# A nanobody against the helical face of TCHQD

The surface this binder covers on glutathione S-transferase TCHQD, from Arabidopsis thaliana, is mostly helical and rich in glutamate and arginine. All structures and binding outcomes here are computed, not measured.

Target sequence: MQLYHHPYSIDSQRVRLALEEKGIDYTSYHVNPITGKHMDPSFFRMNPNAKLPVFRNGSHIILDTIEIIEYLERIAEVSSGIEDATFNREVVEWMRKIREWESKLFTLAHIPDNRRLYVSKFLRMVVIARMAESPDLASAYHRKLREAYDTEDKLKDPGALRRSKDHLLRLLDEVETKLEGTTYLAGNEFSMADVMLIPVLARLSLLDLEEEYISSRKNLAEYWALVRRRPSYKKVIGRYFNGWRKYATLVKTWMFVRVRSLLRKY

Starting nanobody (VHH): QVQLQESGGGLVQPGGSLRLSCAASGFTFSSYAMSWVRQAPGEGREWVSSISGSGGSTYYADSVKGRFTIARDNVKNTLYLLMDSLKSDDTAVYYCARDYRYSGSYREYFDYWGQGTQVTVSS

Modelled complex:
């Protein structure tokens, strides 16, 4: 089983948490989306939406996060000899509800405009170069270019940013209420609902927003402390939030982008 | 309120083709796997095909593999079934069903159903 991902991608973290919690072995391939590596023609043919993660088991390729998690649930049931039904209705409803929050817009709104626009310009130039190199993929690359402009337009819309924040607040209030009666999101046992939520909380921590969104909610704060003690969290997320790994990743990414831009080798 | 409305059924000769549609409303369509299920006269319901919420995975009963194609349009909130090489055995009422799961790989967890559309294959 192969996973193409980036350690700081929310959806990558969701799939990796699921893999680790189920004890499923996989081969990890890092693809840094800021460097435009996800736009390379060989990767793009496998994944024309250029989204992370990409899960592969033999000839079977799964691109959707929830679809990957449900596939992993089935594999775990077969391997353990446990009959289905552990993936219950409440877990599915939480997964959908958490999925509906648009983390990309929220994240980008917390990055300084000059850095964001510099990377955005670099990635658009990468897409244009790939269109010229691979005419058979030009339609799909053009779609990615249009999506990039649409995202930039949304970032200029204060109403869209407000709605994203308000959506997150409503989601966290619902979580706070649920955790009053249960240890984990869908009950007293860890489930795939928690796998969907934990990377959201980790993103808030990464953006230095814990006080505003997590610590202000007693039950959520206790939950956050609890889930960070899990071995899966430490391996998938905690390891990469270490200052040296975060710093090393930042430097490596900026050097790559700077060198490629200066050389006009996109 | 969840609503599923099938259309596109009718009378067709053996070897003919039909396209069924299912218009969905009252829920986030892209968040659910969708299925086609059929019921021949005097028989129980038979699962035909399923598609994941994204449309990335498709599943078919052995009786229809290679002849039927399931598709969805998450912009128009519409599920499709393209039926080719129709046989008299395909005569049934065809139902659109919502799976409470996302992938549809586990199938048969349907919480909402349409009214059905009649497909008749007769010489």
């Amino acid at each position: 089983m192969q996973l193409y991902h980036h350690p700081y991608s929310i959806d990558s973290q969701r799939v990796r948490l699921a893999l680790e919690e189920k004890g499923i072995d996989y081969t990890s391939y890092h693809v840094n989306p800021i460097t435009g590596k996800h736009m390379d023609p060989s990767f793009f043919r496998m994944n024309p939406n250029a989204k992370l993660p990409v899960f592969r088991n033999g000839s079977h390729i799964i691109l959707d996060t929830i679809e990957i998690i449900e596939y992993l649930e089935r594999i775990a049931e077969v391997s353990s000899g446990i009959e289905d039904a552990t993936f219950n209705r409440e877990v599915v409803e939480w997964m959908r509800k958490i999925r509906e929050w648009e983390s990309k817009l929220f994240t980008l709104a917390h990055i300084p405009d000059n850095r964001r626009l510099y990377v955005s310009k670099f990635l658009r130039m990468v897409v244009i170069a790939r269109m010229a190199e691979s005419p058979d993929l030009a339609s799909a690359y053009h779609r990615k270019l249009r999506e990039a402009y649409d995202t930039e337009d949304k970032l200029k819309d204060p109403g869209a940013l407000r709605r994203s924040k308000d959506h997150l607040l409503r989601l966290l209030d619902e979580v706070e209420t649920k955790l009053e009666g249960t240890t984990y999101l869908a009950g007293n046992e860890f489930s795939m609902a928690d796998v969907m939520l934990i990377p959201v909380l980790a993103r808030l921590s990464l953006l230095d927003l814990e006080e505003e969104y997590i610590s202000s909610r007693k039950n959520l704060a206790e939950y956050w402390a609890l889930v960070r003690r899990r071995p899966s969290y430490k391996k998938v997320i905690g390891r990469y939030f270490n200052g040296w790994r975060k710093y090393a990743t930042l430097v490596k990414t900026w050097m790559f982008v700077r060198v490629r831009s200066l050389l006009r080798k996109y | 309120q969840v609503q599923l409305q099938e259309s596109g059924g009718g009378l067709v000769q053996p070897g003919g083709s039909l396209r069924l549609s299912c218009a969905a409303s009252g829920f986030t369509f892209s968040s659910y796997a969708m299925s086609w299920v059929r019921q021949a006269p005097g028989e129980g319901r038979e699962w035909v095909s399923s598609i994941s919420g994204s449309g990335g995975s498709t599943y078919y009963a052995d009786s229809v593999k290679g002849r039927f194609t399931i598709a969805r349009d998450n912009v128009k909130n519409t599920l499709y079934l393209l039926m080719d090489s129709l046989k008299s055995d395909d005569t049934a009422v065809y139902y659109c069903a919502r799976d409470y799961r996302y992938s549809g790989s586990y199938r048969e967890y349907f919480d909402y159903w349409g009214q059905g559309t009649q497909v008749t294959v007769s010489s």

Numbering is sequential along each chain rather than by an antibody scheme. Every mutation is in the binder and is made on the current lead, the best design so far. The first lead is the starting nanobody, which cannot be placed reliably on the target.

## The CDR2 and CDR3 binding loops

Trial 1. Would you keep or drop a variant with S54Y in CDR2 and R107D in CDR3?

Result: Drop it; predicted binding suffers. One loop gains a ring and the other has a charge reversed, but neither design settles into a pose that could explain the loss.

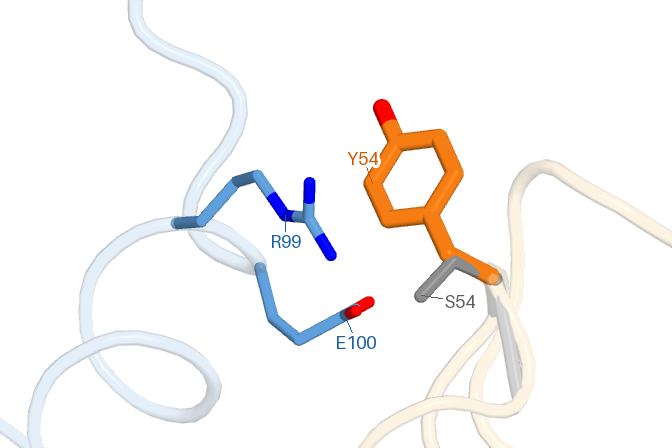
S54Y near target Arg99 and Glu100, with the old binder laid onto the new pose, the old side chain gray, the new one orange and target residues blue. These views use one predicted model apiece and draw its polar contacts as dashes; only those that persist from model to model count as bonds in the text.

Trial 2. R107D with Y109W, both in CDR3: good idea or bad idea for binding?

Result: Bad idea; modelled binding drops. The charge reversal now comes with a larger ring, and placement remains uncertain. Both losing variants contain R107D, but it is never tried alone.

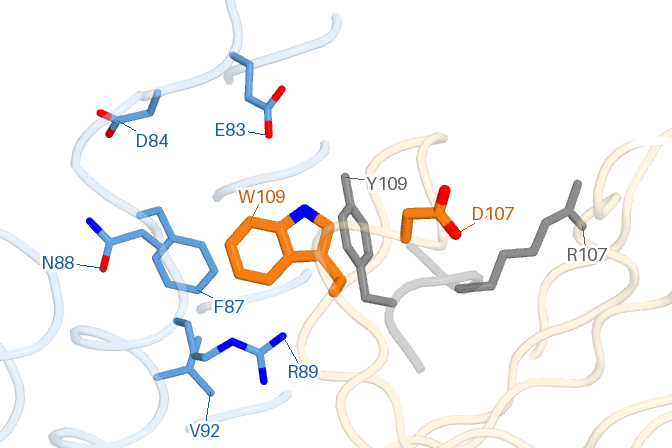
Y109W and R107D, with target Glu83, Phe87, Arg89 and Val92.

Trial 3. Is the variant with S57Y in CDR2 and S105E and R107K in CDR3 a poorer binder than the current lead?

Result: Yes, it is predicted to be poorer. Two small serines give way to a ring and an acid, while position 107 stays positive. There are still no dependable contacts to interpret, and the starting design remains the lead.

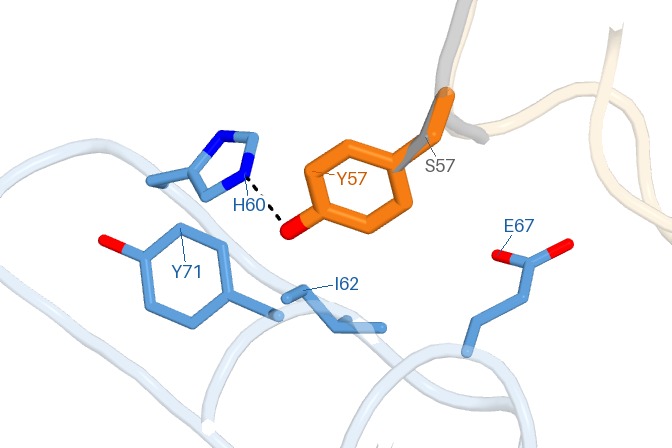
S57Y near target His60, Ile62, Glu67 and Tyr71, with the old binder overlaid on the new pose.

Trial 4. True or false: G53S in CDR2, with S103T, S105Y, R107K and E108P in CDR3, would boost affinity.

Result: True, predicted affinity goes up, and this becomes the current lead. A well-defined pose now appears. Binder Ser53 hydrogen bonds to target Glu67 through both backbone and side chain. Binder Thr103 does the same with target Glu70 and rests against both glutamates.

Binder Tyr105 lies against target Arg74, binder Lys107 grazes target Glu83, and binder Pro108 has no lasting contact. Hydroxyls and backbone amides are good partners for carboxylates, which may explain the gain, but no single mutation can take the credit.

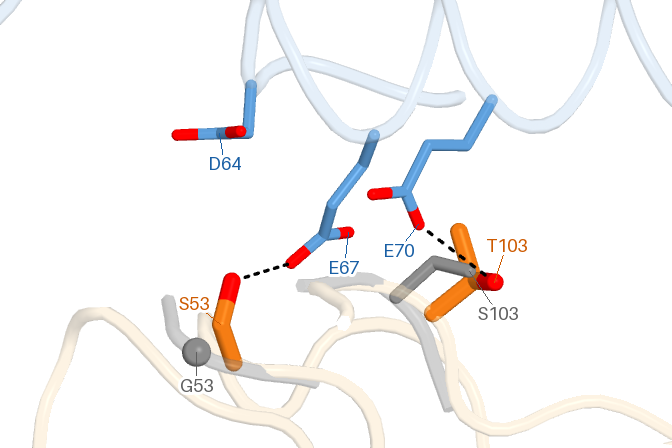
S103T and G53S, with target Asp64, Glu67 and Glu70.

## Around target Ile66, Glu70 and His60

Trial 5. Would ordering Y102F, in CDR3, give you a better binder than you have now?

Result: No, the prediction is an equivalent binder, so Tyr102 stays. Either ring sits against target Ile66, Val92 and Arg96, with a backbone hydrogen bond to Glu70. Phenylalanine adds packing with target Glu70 and Met95. Elsewhere, binder Thr28 and Ser31 gain hydrogen bonds to target Glu100, while binder Ser53 loses its bonds to target Glu67. These shifts may cancel out.

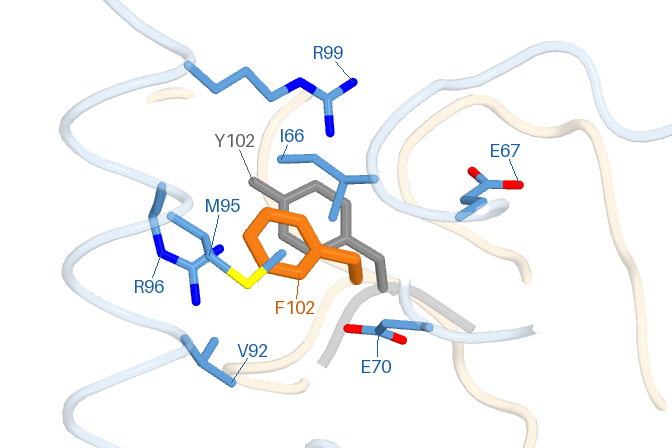
Y102F among target Ile66, Glu70, Val92, Met95 and Arg96.

Trial 6. Does S57N with T103S give better affinity than the current lead has?

Result: No, computed affinity is about equal, and neither mutation is kept. Binder Ser57 only brushes target His60, whereas Asn57 leans on it and hydrogen bonds to the backbone of target Ile61. Binder Ser103 keeps the backbone bond to target Glu70 but loses threonine's side-chain bond and its contact with Glu67.

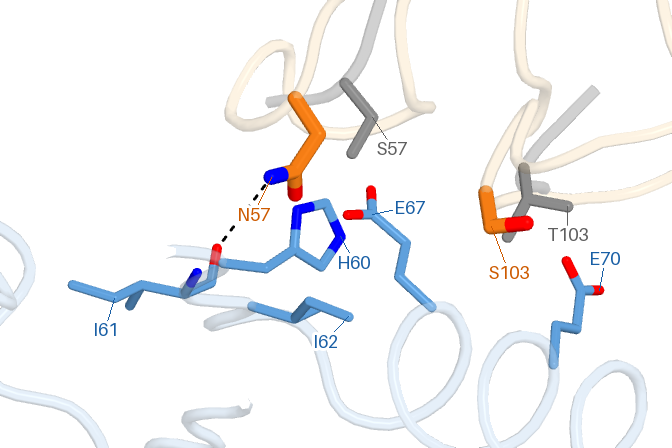
T103S and S57N, with target His60, Ile61, Glu67 and Glu70.

## Binder position 100 and the surrounding loops

Trial 7. Would you keep or drop a variant with S52K in CDR2 and Y100M in CDR3?

Result: Drop it; predicted binding suffers badly. In the lead, binder Ser52 hydrogen bonds to target Glu67, and binder Tyr100 nestles against target Phe87, Arg89 and Val92 while its backbone bonds to Arg96. The variant has no reliable pose. Lysine may be too long despite its complementary charge, or the ring may be missed; the trial cannot separate these.

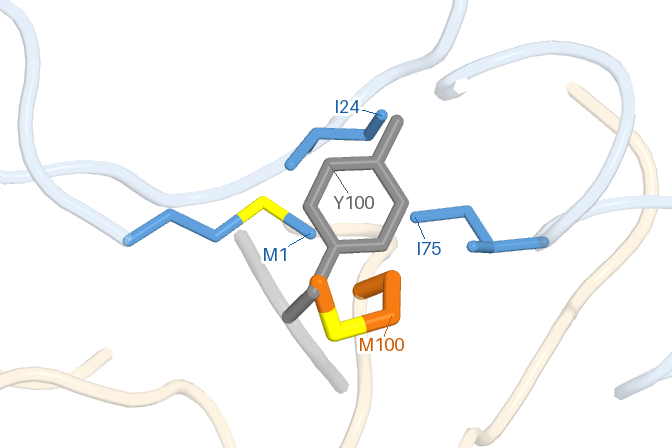
Y100M near target Met1, Ile24 and Ile75, with the old binder overlaid on the new pose.

Trial 8. Y100W, Y106W and Y109E, all in CDR3: good idea or bad idea?

Result: Good idea; predicted affinity rises sharply, and all three join the current lead. Binder Trp100 packs against target Asn88, Arg89 and Val92, trading Phe87 for Asn88 and keeping the backbone bond to Arg96. Binder Trp106 reaches target Glu70 as well as Arg74, which tyrosine already touches. Position 109 makes no stable contact before or after, and binder Lys107 gains a salt bridge to target Glu77.

The broader rings plausibly cover more of the target's long side chains, though the gain belongs to the mutations as a set.

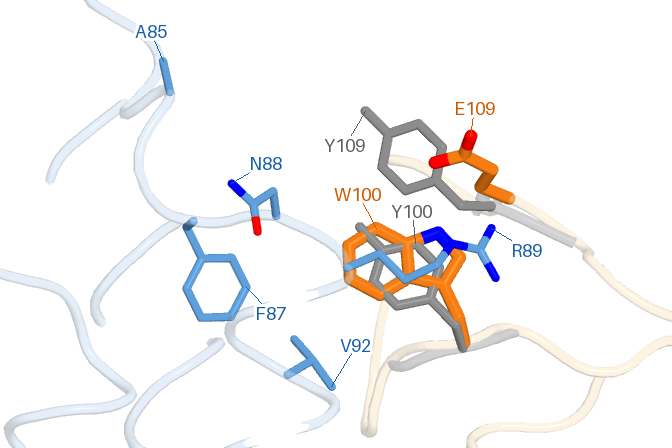
Y100W and Y109E, with target Phe87, Asn88, Arg89 and Val92.

Trial 9. Is the variant with S35N in CDR1 and S57T in CDR2 a poorer binder than the current lead?

Result: No, it is modelled as slightly better, and both mutations carry forward. Binder Thr57 skims target His60 just as serine does, and position 35 has no persistent target contact in either form. The contacts do not explain this small gain.

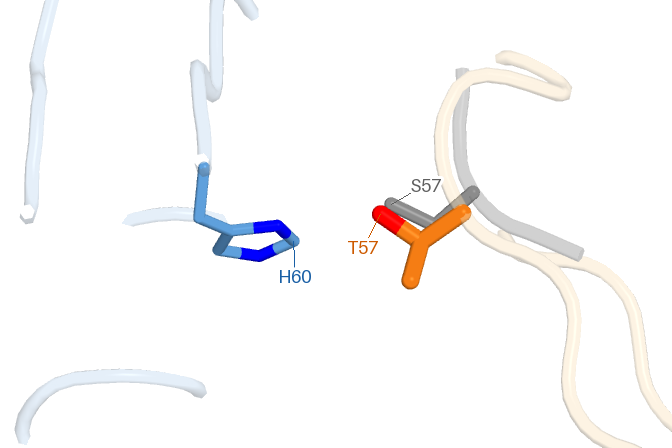
S57T beside target His60.

Trial 10. True or false: T103S alone would boost affinity.

Result: False; expected affinity stays about level, and binder Thr103 remains. Serine gives up packing with target Glu67 and the side-chain bond to Glu70, but holds the backbone bond. Threonine's methyl group therefore seems dispensable.

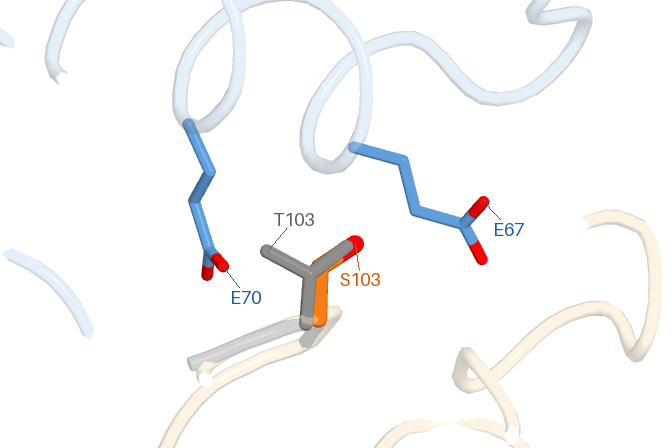
T103S beside target Glu67 and Glu70.

Trial 11. Would ordering W100T give you a better binder?

Result: No, it is predicted to be far worse, so Trp100 stays. Threonine retains the backbone bond to target Arg96 but loses the packing with Asn88, Arg89 and Val92. Other contacts rearrange too: binder Tyr32 and Gly104 lose hydrogen bonds to target Arg96 and Glu70, respectively, while binder Tyr102 gains one to Arg96. This lone mutation suggests that the large ring is an anchor that also positions its neighbours.

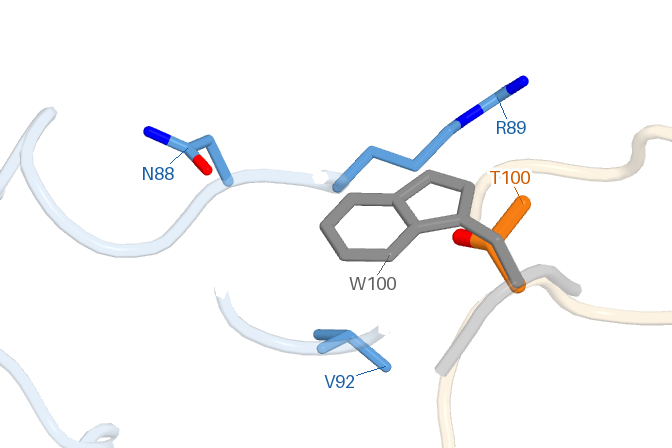
W100T, with target Asn88, Arg89 and Val92.

## Along target Glu70, Arg74 and Glu77

Trial 12. Does S50A in CDR2, with T103S and Y112S in CDR3, give better affinity than the current lead has?

Result: No, predicted affinity is about equal, and the lead stands. Binder positions 50 and 112 have no regular target contact before or after. Binder Ser103 keeps the backbone bond to target Glu70 and packs there instead of against Glu67, without the side-chain bond. Binder Tyr105 lets go of target Arg74 at no evident net cost.

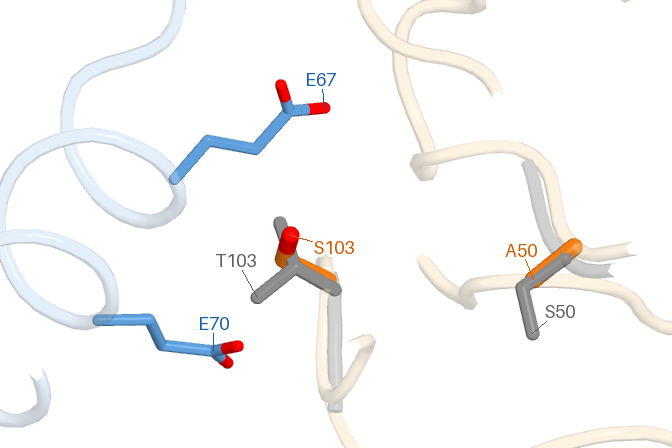
T103S and S50A, with target Glu67 and Glu70.

Trial 13. Would you keep or drop a variant with T103S, K107Y and Y112S?

Result: Either way; modelled binding hardly shifts, and the lead is unchanged. Binder Tyr107 forfeits lysine's salt bridges to target Glu77 and Glu83. Binder Ser103 preserves its hydrogen bonds to target Glu70, position 112 stays out of contact, and binder Tyr105 gains packing with target Glu70 and Tyr71. That packing may compensate, or the salt bridges may be worth little in competition with water.

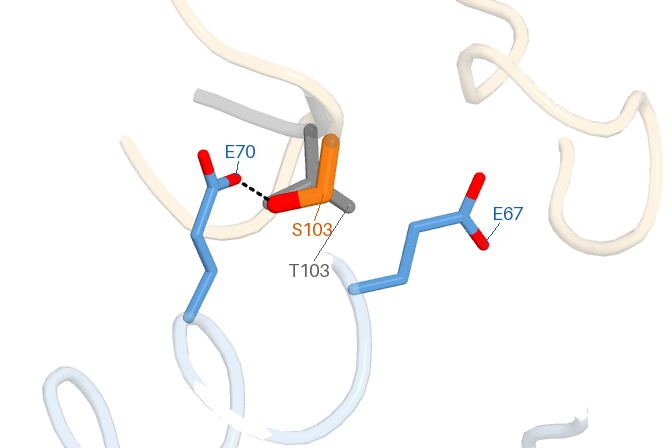
T103S, shown with target Glu67 and Glu70.

Trial 14. T103S with just Y112S: good idea or bad idea?

Result: Neither, really. Computed binding holds steady, and the pair is not adopted. Binder Ser103 again bonds to target Glu70 without touching Glu67, and Ser112 finds no steady partner. Binder Gly104 and Tyr105 lose their hold on target Glu70 and Arg74, respectively, which suggests some tolerance along this stretch.

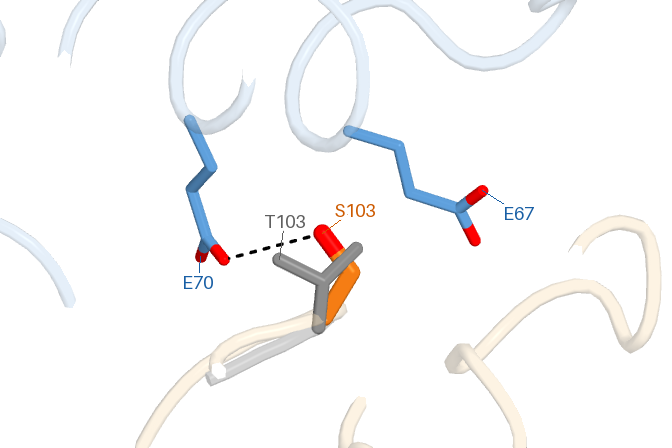
T103S next to target Glu67 and Glu70.

## The whole interface

The best design is the lead from trial 9, which has a confidently modelled interface and is predicted to bind far better than the start. It carries S35N, G53S, S57T, Y100W, S103T, S105Y, Y106W, R107K, E108P and Y109E.

Final sequence: QVQLQESGGGLVQPGGSLRLSCAASGFTFSSYAMNWVRQAPGEGREWVSSISSSGGTTYYADSVKGRFTIARDNVKNTLYLLMDSLKSDDTAVYYCARDWRYTGYWKPEFDYWGQGTQVTVSS

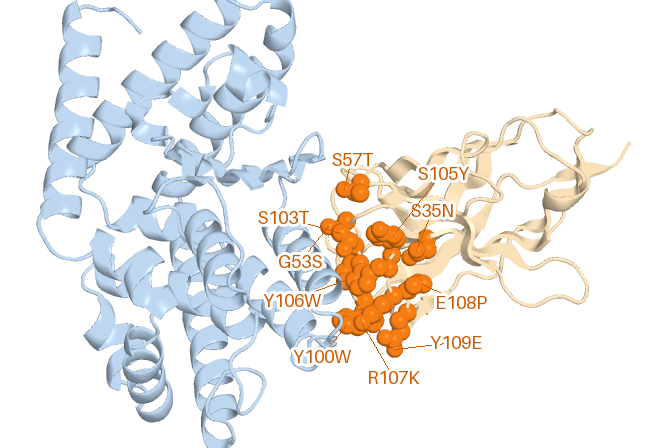
The final complex, with the target pale blue, the binder pale orange and side chains that differ from the start as orange spheres.

The predictions favor a large aromatic at binder position 100, with tryptophan covering target Asn88, Arg89 and Val92. Tyrosine or phenylalanine serves at 102, against target Ile66, Val92 and Arg96. The best design also lays rings at 105 and 106 against target Arg74, though their individual worth is untested.

Target Glu67 and Glu70 appear to want small hydroxyl residues and backbone hydrogen bonds: serines at binder positions 52 to 54, and threonine or serine at 103. Binder Ser31 and Tyr32 add bonds to target Arg96, and binder Asp111 pairs with target Arg89. Binder positions 50 and 112 tolerate smaller residues, and the salt bridges from 107 seem optional.

Above all, the predictions argue against shrinking position 100. They also counsel caution with bulky residues at 52 or 54 and acids at 105 or 107, although those lose only in combination with other mutations.